Reshaping an antibody Fv against a bacterial RelE/StbE family toxin

The starting design is an antibody Fv that sits across a loop of its target, a bacterial addiction module toxin of the RelE/StbE family, and reaches the nearby helices and strands. All structures and outcomes here come from a structural model, so treat them as plausible predictions that have not been checked by experiment.

Target: MEVAFSKSFKKEFSKRIKSTPSEKEFWTKLEIFIADPFHQLLKTHKLSGKLKGLWSFSVEYDVRVIFYITKDKPKKAVFVDIGTHHEVY

Starting design: VH: EVQLVQSGPEVKKPGASIKVSCRASGYTFTSYGITWVRQAPGQGLEWMGWIRPVDGYDNSAQKFQGRVTMTTDTSTSTAYMEVRSLRSDDTAVYYCARGDGGGGSSGRLDYWGQGTLVTVSS VL: DIVMTQSPLSLPVTLGQPASISCRSSRGLKKVAGLLPLNWFQQRPGQSPRRLIHNASNRASGVPDRFSGSGSRTDFTLKISRVEAEDVGVYYCMQDYSETGTFGQGTKVEIK

Modelled complex:
């Protein structure tokens, strides 16, 4: 899976994740995601409500990435947010 | 007991399409992915693609992208796989198989259907 | 795509003797959650495939303990410690590291 970081993702990553223990876990999960975005460890699922059309995957307890998948060929995942449940939902 | 029962054999002409069904029973259909695998006569297994019944996400091997459509009907616990623009080298036995809910999404394939022979001849 | 290469492609074996099948991947298959994403399947003549091994070394339910799997990264092995008549068939390795899986070419085991 090809991955792109949006401007909003980069902003929130720098604010919430960079230089915290979650950063190392994020890079670990990103490697898994690139190989297989739906690996069972990631607990990837489709979102509803105001986030309809978006997906989330788990970095660690209570920390998630919010993303969408393009309809292009090949498919791309665009990361749009990262943080705790309260921060991203 | 978990079972995957597939539709019967079919003969098609080149350029036609084929839709193979796979009816699941004995488990919660939306909890497990369905993978499609084919085997040409005298040849090995070829991984085609997979679908998540829970949300309808699917993906396929690059070779099949643009020609294969995978769908599910959760009300009947049935998965479908359609191959369009058939060629003679699409002659194969087509299998559905269930991922076991662990590991990677391309699946550890714990239960298999009986196979569906599709013959493409001019 | 990750290419899986099996060796040998044909394996005649005397009953009661060991058999060994090699599977090599074109890329290192890294552990995911401590589990190796490599599987083995058996297809008896005229039958659907069945799972023998998952996570490189874990036997599926009902698989006899004469079957064992090992390996890591690019090199994996399926062993049958003592071949029985019912073991005739074709054996496939498969990677589930990528979202899109791939099978090896298969190894045909026959009694000679």
């Amino acid at each position: 899976m090809e991955v792109a970081f949006s401007k909003s993702f980069k902003k929130e990553f720098s604010k919430r994740i960079k230089s915290t223990p979650s950063e190392k876990e994020f890079w670990t999960k990103l490697e898994i995601f690139i190989a297989d975005p739906f690996h069972q460890l990631l607990k990837t699922h489709k979102l509803s409500g105001k986030l309809k059309g978006l997906w989330s995957f788990s970095v660690e307890y209570d920390v998630r990435v919010i993303f969408y998948i393009t309809k292009d060929k090949p498919k791309k995942a665009v990361f749009v947010d990262i943080g705790t449940h309260h921060e991203v939902y | 007991e978990v079972q995957l029962v597939q539709s019967g054999p079919e003969v098609k002409k080149p350029g036609a399409s084929i839709k193979v069904s796979c009816r699941a029973s004995g488990y919660t259909f939306t909890s497990y992915g369905i993978t499609w695998v084919r085997q040409a006569p005298g040849q090995g297994l070829e991984w085609m693609g997979w679908i998540r019944p829970v949300d309808g996400y699917d993906n396929s091997a690059q070779k099949f992208q643009g020609r294969v459509t995978m769908t599910t009907d959760t009300s009947t616990s049935t998965a479908y796989m359609e191959v369009r623009s058939l060629r003679s080298d699409d002659t194969a036995v087509y299998y559905c198989a269930r991922g076991d809910g662990g590991g990677g999404s391309s699946g550890r394939l714990d239960y298999w259907g009986q196979g569906t022979l599709v013959t493409v001849s001019s | 795509d990750i290419v899986m290469t099996q060796s040998p492609l044909s394996l005649p074996v005397t009953l009661g003797q060991p058999a060994s099948i090699s599977c090599r991947s074109s890329r290192g298959l890294k552990k995911v959650a401590g589990l190796l994403p490599l599987n083995w399947f058996q297809q008896r003549p005229g039958q659907s495939p069945r799972r023998l091994i998952h996570n490189a070394s874990n036997r599926a339910s009902g698989v006899p303990d004469r079957f064992s799997g090992s390996g890591s990264r690019t090199d994996f092995t399926l062993k049958i410690s003592r071949v029985e008549a019912e073991d005739v068939g074709v054996y496939y390795c498969m990677q589930d590291y990528s979202e899109t899986g791939t099978f090896g070419q298969g190894t045909k085991v026959e009694i000679k």

Numbering is sequential along each chain. Binder residues carry a VH or VL label, and unlabelled residues are the target's.

The target's Phe38 lies against VH Trp50, VH Arg52, VH Tyr57 and VH Ser105. CDR-H2 extends over the strand residues Trp55 and Ile69, while CDR-H3 hydrogen bonds to Asp36 and Gln40. CDR-L3 follows the stretch from Ala35 to Pro37, and CDR-L1 meets Glu31, Ile32, His39 and Leu41.

1. The first round combines VH R52K, VH D58E and VL Y97P. VH Arg52 rests against Phe38 and hydrogen bonds to the Thr44 backbone, the VH Asp58 backbone bonds to Lys75, and VL Tyr97 covers Ala35. Predicted affinity falls sharply, so the starting design remains the running best. The variant cannot be placed reliably on the target. Lysine lacks arginine's flat guanidinium group and proline may distort CDR-L3, but neither effect is isolated.

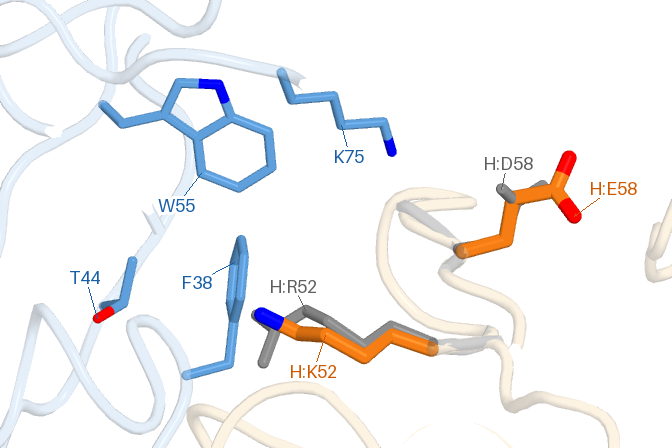
VH R52K and VH D58E overlaid on the earlier pose, with old side chains gray, new ones orange, and the target's Phe38, Thr44, Trp55 and Lys75 blue. Only one of the repeated predictions is pictured each time, with dashes for its possible hydrogen bonds; some don't hold up in repeat predictions, and the text doesn't count them.

2. Next come VH Y57F, VH S105K and VL V32R. VH Tyr57 spans Phe38, Trp55 and Ile69, VH Ser105 hydrogen bonds to Asp36 beside Phe38, and VL Val32 touches Ile32 and His39. The modelled interface deteriorates badly, and the set is dropped. No dependable pose emerges. Two long, charged side chains may not fit where small ones sat, though the missing tyrosine hydroxyl could also matter.

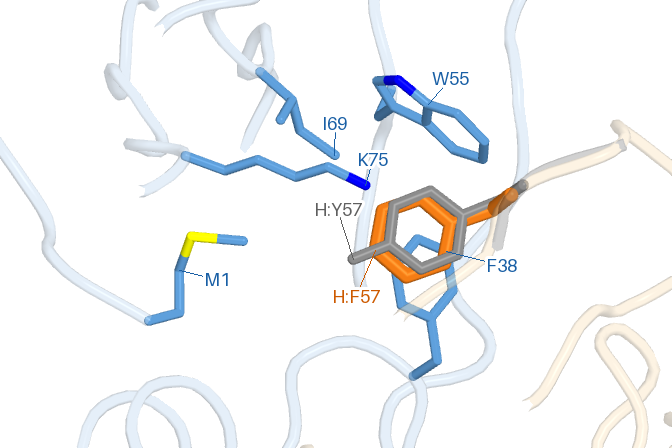
VH Y57F on the earlier pose, near the target's Phe38, Trp55 and Ile69.

3. This round makes VH G104S, VL K31S and VL T100I. VH Gly104 only grazes Asp36 and His39, and neither VL residue has a lasting contact. Predicted affinity rises, and all three substitutions enter the running best. VH Ser104 hydrogen bonds to Asp36 and the VH Gly101 backbone gains a bond to Gln40, while VH Asp58 loses its bond to Lys75. A small hydroxyl beside a carboxylate is a plausible benefit, although the VL changes, still without steady contacts, may help indirectly.

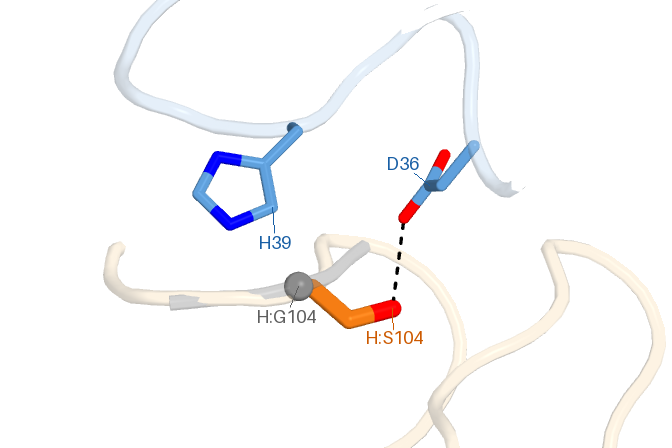
VH G104S beside the target's Asp36 and His39.

4. VH D58G and VH S104D replace an aspartate that brushes Lys75 and the serine bonded to Asp36. The variant is expected to be a much weaker binder and is discarded. Its position on the target is uncertain. An aspartate at VH 104 would probably repel Asp36, and glycine could loosen CDR-H2.

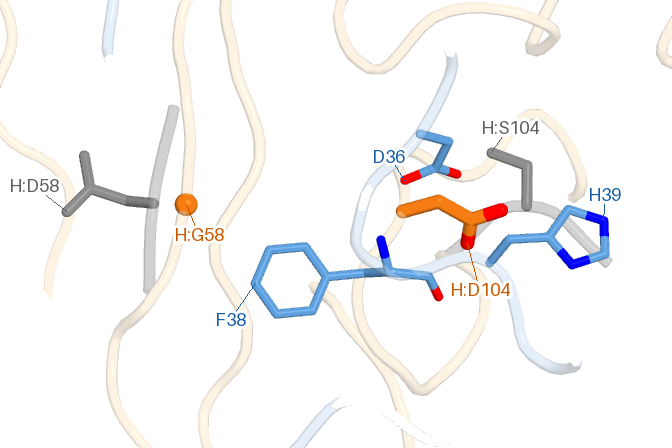
VH S104D and VH D58G on the earlier pose, with the target's Asp36, Phe38 and His39.

5. Three neighbours change together: VH Y57M, VH D58W and VH N59Q. The tyrosine lies against Phe38, Trp55, Ile69 and Lys75, and that lysine also meets the asparagine and, faintly, the aspartate. Predicted affinity falls steeply, leaving the running best unchanged. With no reliable pose to inspect, one guess is that flexible methionine cannot replace a ring bridging several hydrophobic side chains.

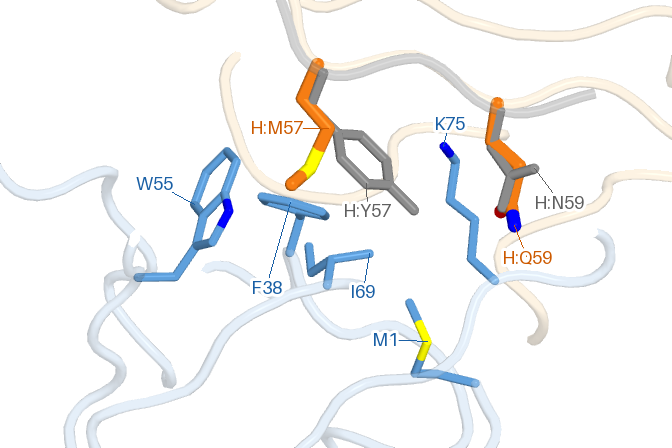
VH Y57M and VH N59Q on the earlier pose, with the target's Phe38, Trp55, Ile69 and Lys75.

6. The substitutions here are VH D55Y, VH G101Q and VL K30R. VH Asp55 sits against Trp55, the VH Gly101 backbone bonds to Gln40, and VL Lys30 forms a salt bridge with Glu31. The modelled interface deteriorates greatly, and none is kept. The new contacts cannot be read with confidence. Since arginine preserves the charge, the added bulk at the two VH sites seems the likelier cause.

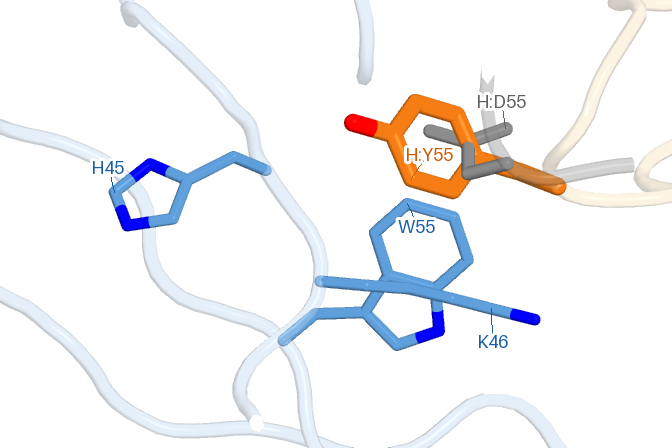
VH D55Y near the target's His45, Lys46 and Trp55.

7. VH R52I is paired with VH G102K. The arginine lies on Phe38, and the glycine just reaches Gln40. A far weaker binder is expected, so the running best stands. VH Ile52 still touches Phe38, but VH Lys102 finds no steady partner, and the bonds from VH Gly101 to Gln40 and VH Ser104 to Asp36 disappear. This suggests a disturbed CDR-H3, which either substitution might cause.

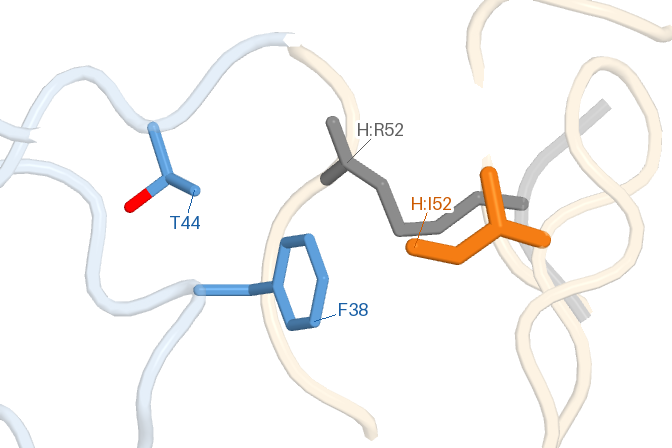
VH R52I with the target's Phe38 and Thr44.

8. This round tries VH R52F, VH S104H and VL E99L. VH Arg52 contacts Phe38 and VH Ser104 bonds to Asp36, while VL Glu99 lies along Asp36 and Pro37 and pairs its backbone with that of Ala35. Predicted affinity falls a long way, and the set is rejected. The model settles on no clear arrangement. Two rigid rings may crowd the target loop, and leucine may suit its polar edge poorly.

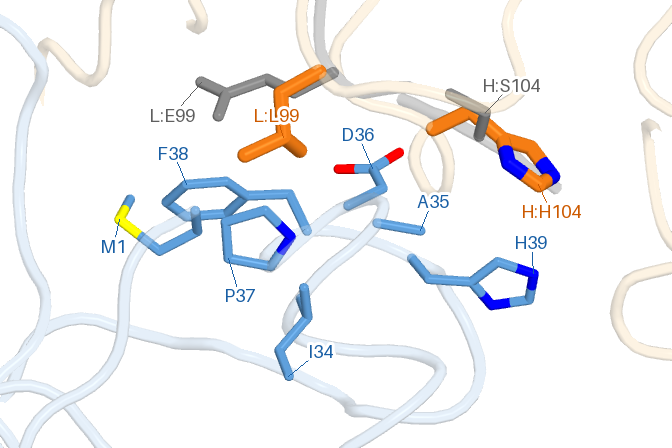
VL E99L and VH S104H on the earlier pose, along the target's Ile34 to His39.

9. VH D58E, VH G102Q and VL V32R alter two marginal contacts, with Lys75 and Gln40 respectively, and the valine resting on Ile32 and His39. The modelled interface deteriorates severely, and nothing carries forward. No trustworthy pose is found. VL V32R also appears in round 2, hinting that a long cation fits this partly hydrophobic spot badly, but VH D58E likewise recurs from round 1.

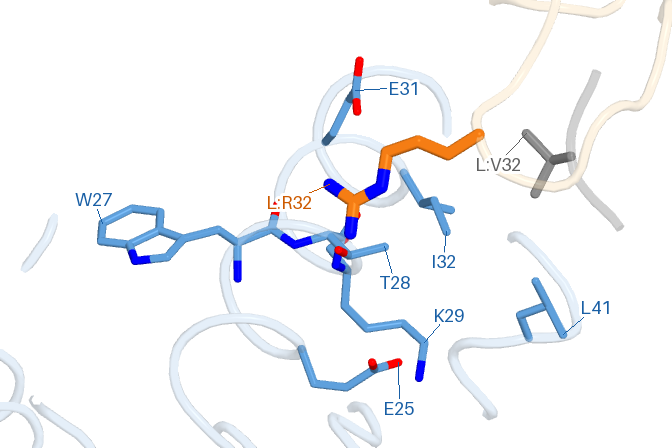
VL V32R on the earlier pose, near the target's Thr28, Glu31, Ile32 and Leu41.

10. VL L35Q and VL D96Y change two residues with no persistent target contact. The variant is expected to be a stronger binder and becomes the running best. Neither new side chain engages the target steadily, and VH Ser104 loses its bond to Asp36. The contacts do not explain the gain, though an effect on loop shape is possible.

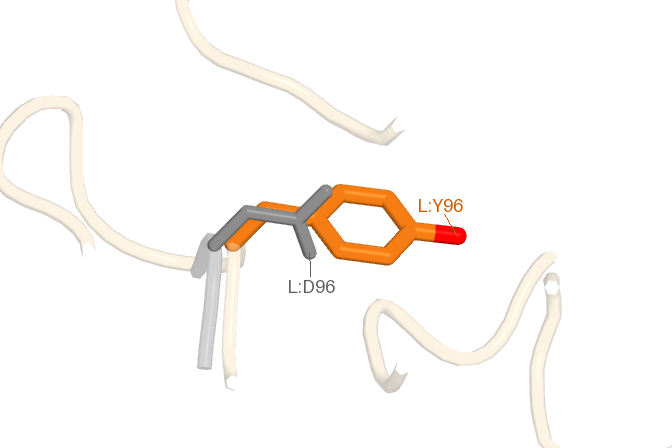
VL D96Y, with no target residue close enough to draw.

11. Next are VH G102L, VH S104R and VL E99D. VH Gly102 skims Gln40, VH Ser104 skims Asp36 and Phe38, and VL Glu99 holds its contacts from Ala35 to Pro37. Predicted affinity falls heavily, and the substitutions are set aside. The variant has no well-defined pose. Large side chains may overfill the space around CDR-H3, while the shorter aspartate could place its charge awkwardly near Asp36.

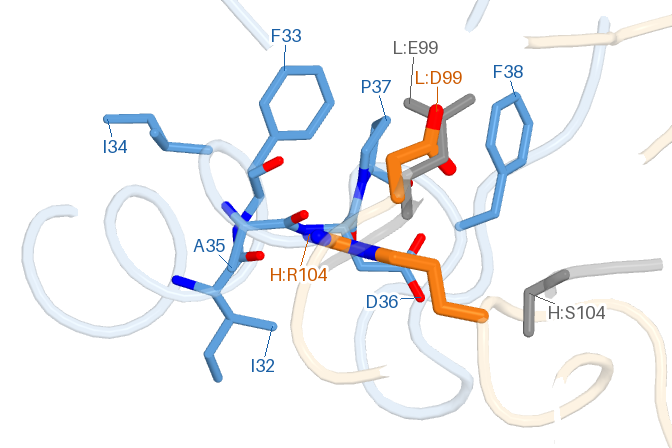
VH S104R and VL E99D on the earlier pose, along the target's Ile32 to Phe38.

12. VH G101Q and VL S98L replace the glycine whose backbone bonds to Gln40 and a serine in faint contact with Ala35 and Asp36. The modelled interface deteriorates, so the running best stays. VL Leu98 gains contact with Ile34 and a backbone bond to Ala35, and VH Gln65 meets Lys73, but VH Gln101 only brushes Gln40. VL Val32 picks up Ala35, yet both it and VL Ala33 leave Leu41, and VL Lys30 no longer rests against Glu31. The losses apparently outweigh the gains.

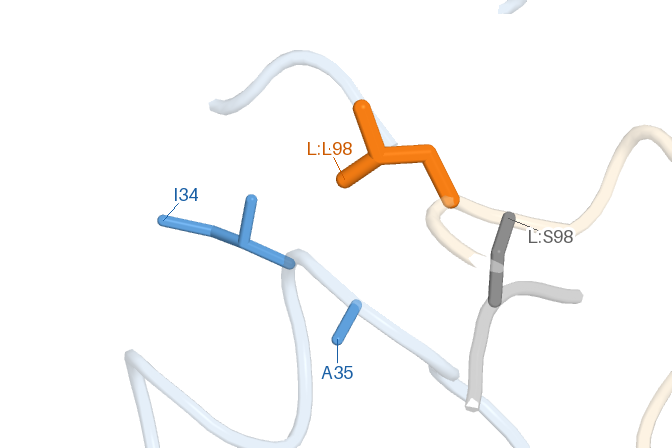
VL S98L beside the target's Ile34 and Ala35.

13. VH S104D comes with VL K30V. The serine lightly touches Asp36 and Phe38, and the lysine lies against Glu31 in a salt bridge. The result is expected to be a much weaker binder and is not retained. Its placement is unresolved. As in round 4, repulsion from Asp36 is a reasonable suspect, though the valine's share is unknown.

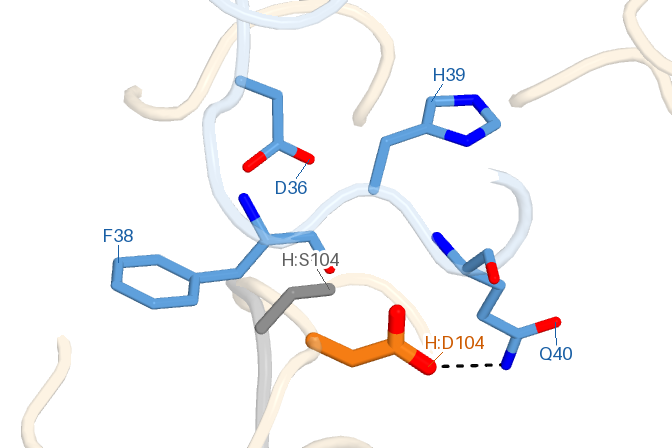
VH S104D among the target's Asp36, Phe38, His39 and Gln40.

14. This round brings VH G101D, VL K30L and VL Y96F. The glycine bonds to Gln40, the lysine pairs with Glu31, and the tyrosine has no regular partner. Predicted affinity falls, and the running best holds. VH Asp101 and VL Phe96 merely graze Gln40 and Ala35 respectively, and VL Leu30 makes no steady contact. New bonds join VH Asp55 to Lys46 and VH Ser104 to Asp36, and VH Gln65 reaches Lys73, but CDR-L1 lets go of His39 and Leu41. The echo of round 12 suggests a cost to replacing VH Gly101 or uncovering Leu41.

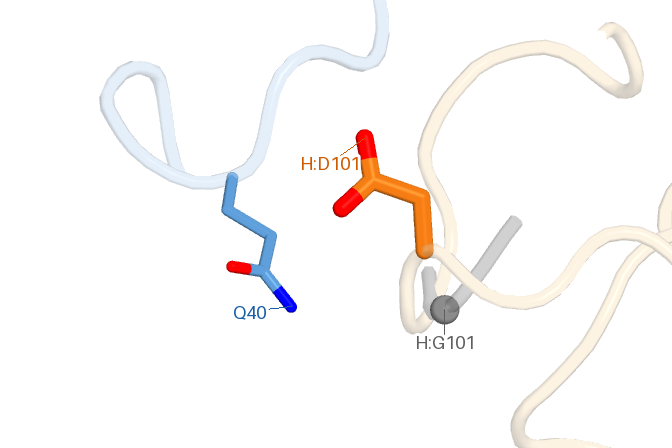
VH G101D near the target's Gln40, with the old binder laid onto the new pose.

15. VH S31D, VH G103N and VL A33P change two VH residues without stable contacts and an alanine lying against Leu41. The modelled interface improves, and all three are kept. VH Asn103 brushes Phe38 and VH Ser104 now rests on Gln40, while VH Asp31 and VL Pro33 have no steady partners. The VH Gly101 bond to Gln40 and the VL Lys30 salt bridge are both lost. Contacts alone do not account for the result, but proline and the removal of a glycine may stiffen the loops usefully.

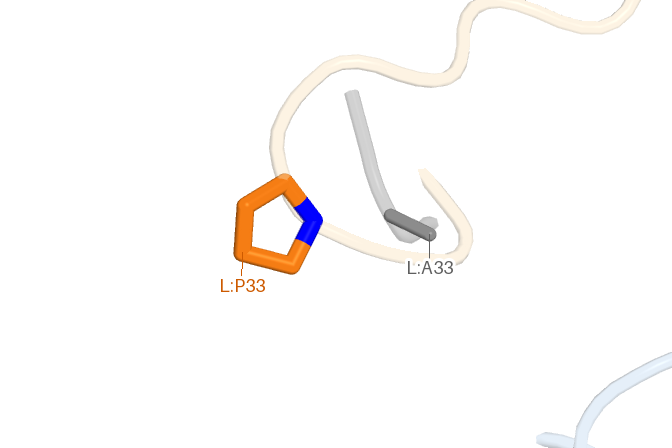
VL A33P with the old binder laid onto the new pose and no target residue close enough to draw.

The overall best is the round 15 design, which carries VH S31D, G103N and G104S with VL K31S, A33P, L35Q, D96Y and T100I. It is expected to be a far stronger binder than the start, and its interface is modelled with confidence.

Final design: VH: EVQLVQSGPEVKKPGASIKVSCRASGYTFTDYGITWVRQAPGQGLEWMGWIRPVDGYDNSAQKFQGRVTMTTDTSTSTAYMEVRSLRSDDTAVYYCARGDGGNSSSGRLDYWGQGTLVTVSS VL: DIVMTQSPLSLPVTLGQPASISCRSSRGLKSVPGQLPLNWFQQRPGQSPRRLIHNASNRASGVPDRFSGSGSRTDFTLKISRVEAEDVGVYYCMQYYSEIGTFGQGTKVEIK

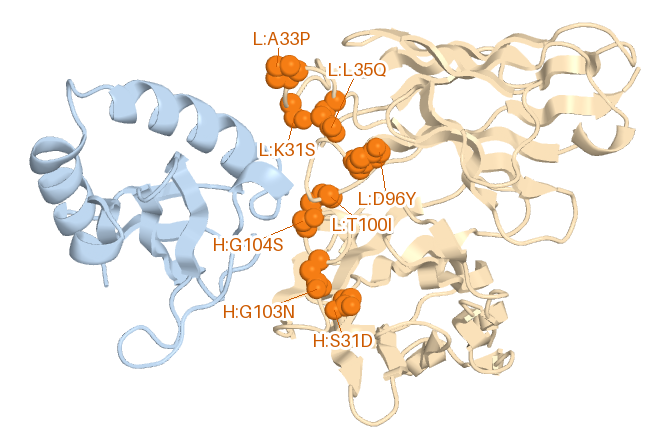
The final complex, with the target pale blue, the binder pale orange and side chains that differ from the start as orange spheres.

The predictions favor a binder that surrounds Phe38 with broad, flat side chains: VH Trp50, VH Arg52 and VH Tyr57, with the tyrosine also covering Trp55, Ile69 and Lys75. Polar residues line the rim, with VH Asp55 on Lys46 and Trp55, VH Asp58 and VH Asn59 at Lys75, and VH Gln65 on Lys73. On the VL side, they favor compact, hydrophobic VL Val32 against His39 and Leu41, aromatic VL Tyr97 on Ala35, and VL Glu99 bonded to the Ala35 backbone alongside Asp36 and Pro37.

In CDR-H3, the favored pattern is glycine at VH 101 and 102 and a small, neutral serine at VH 104. The predictions argue against charge or bulk at VH 104, long cations at VH 105 or VL 32, and replacing VH Arg52 or VH Tyr57. The Glu31 salt bridge appears dispensable, and every improving set includes positions with no steady target contact. Because substitutions always come in groups here, each single-position preference remains an inference.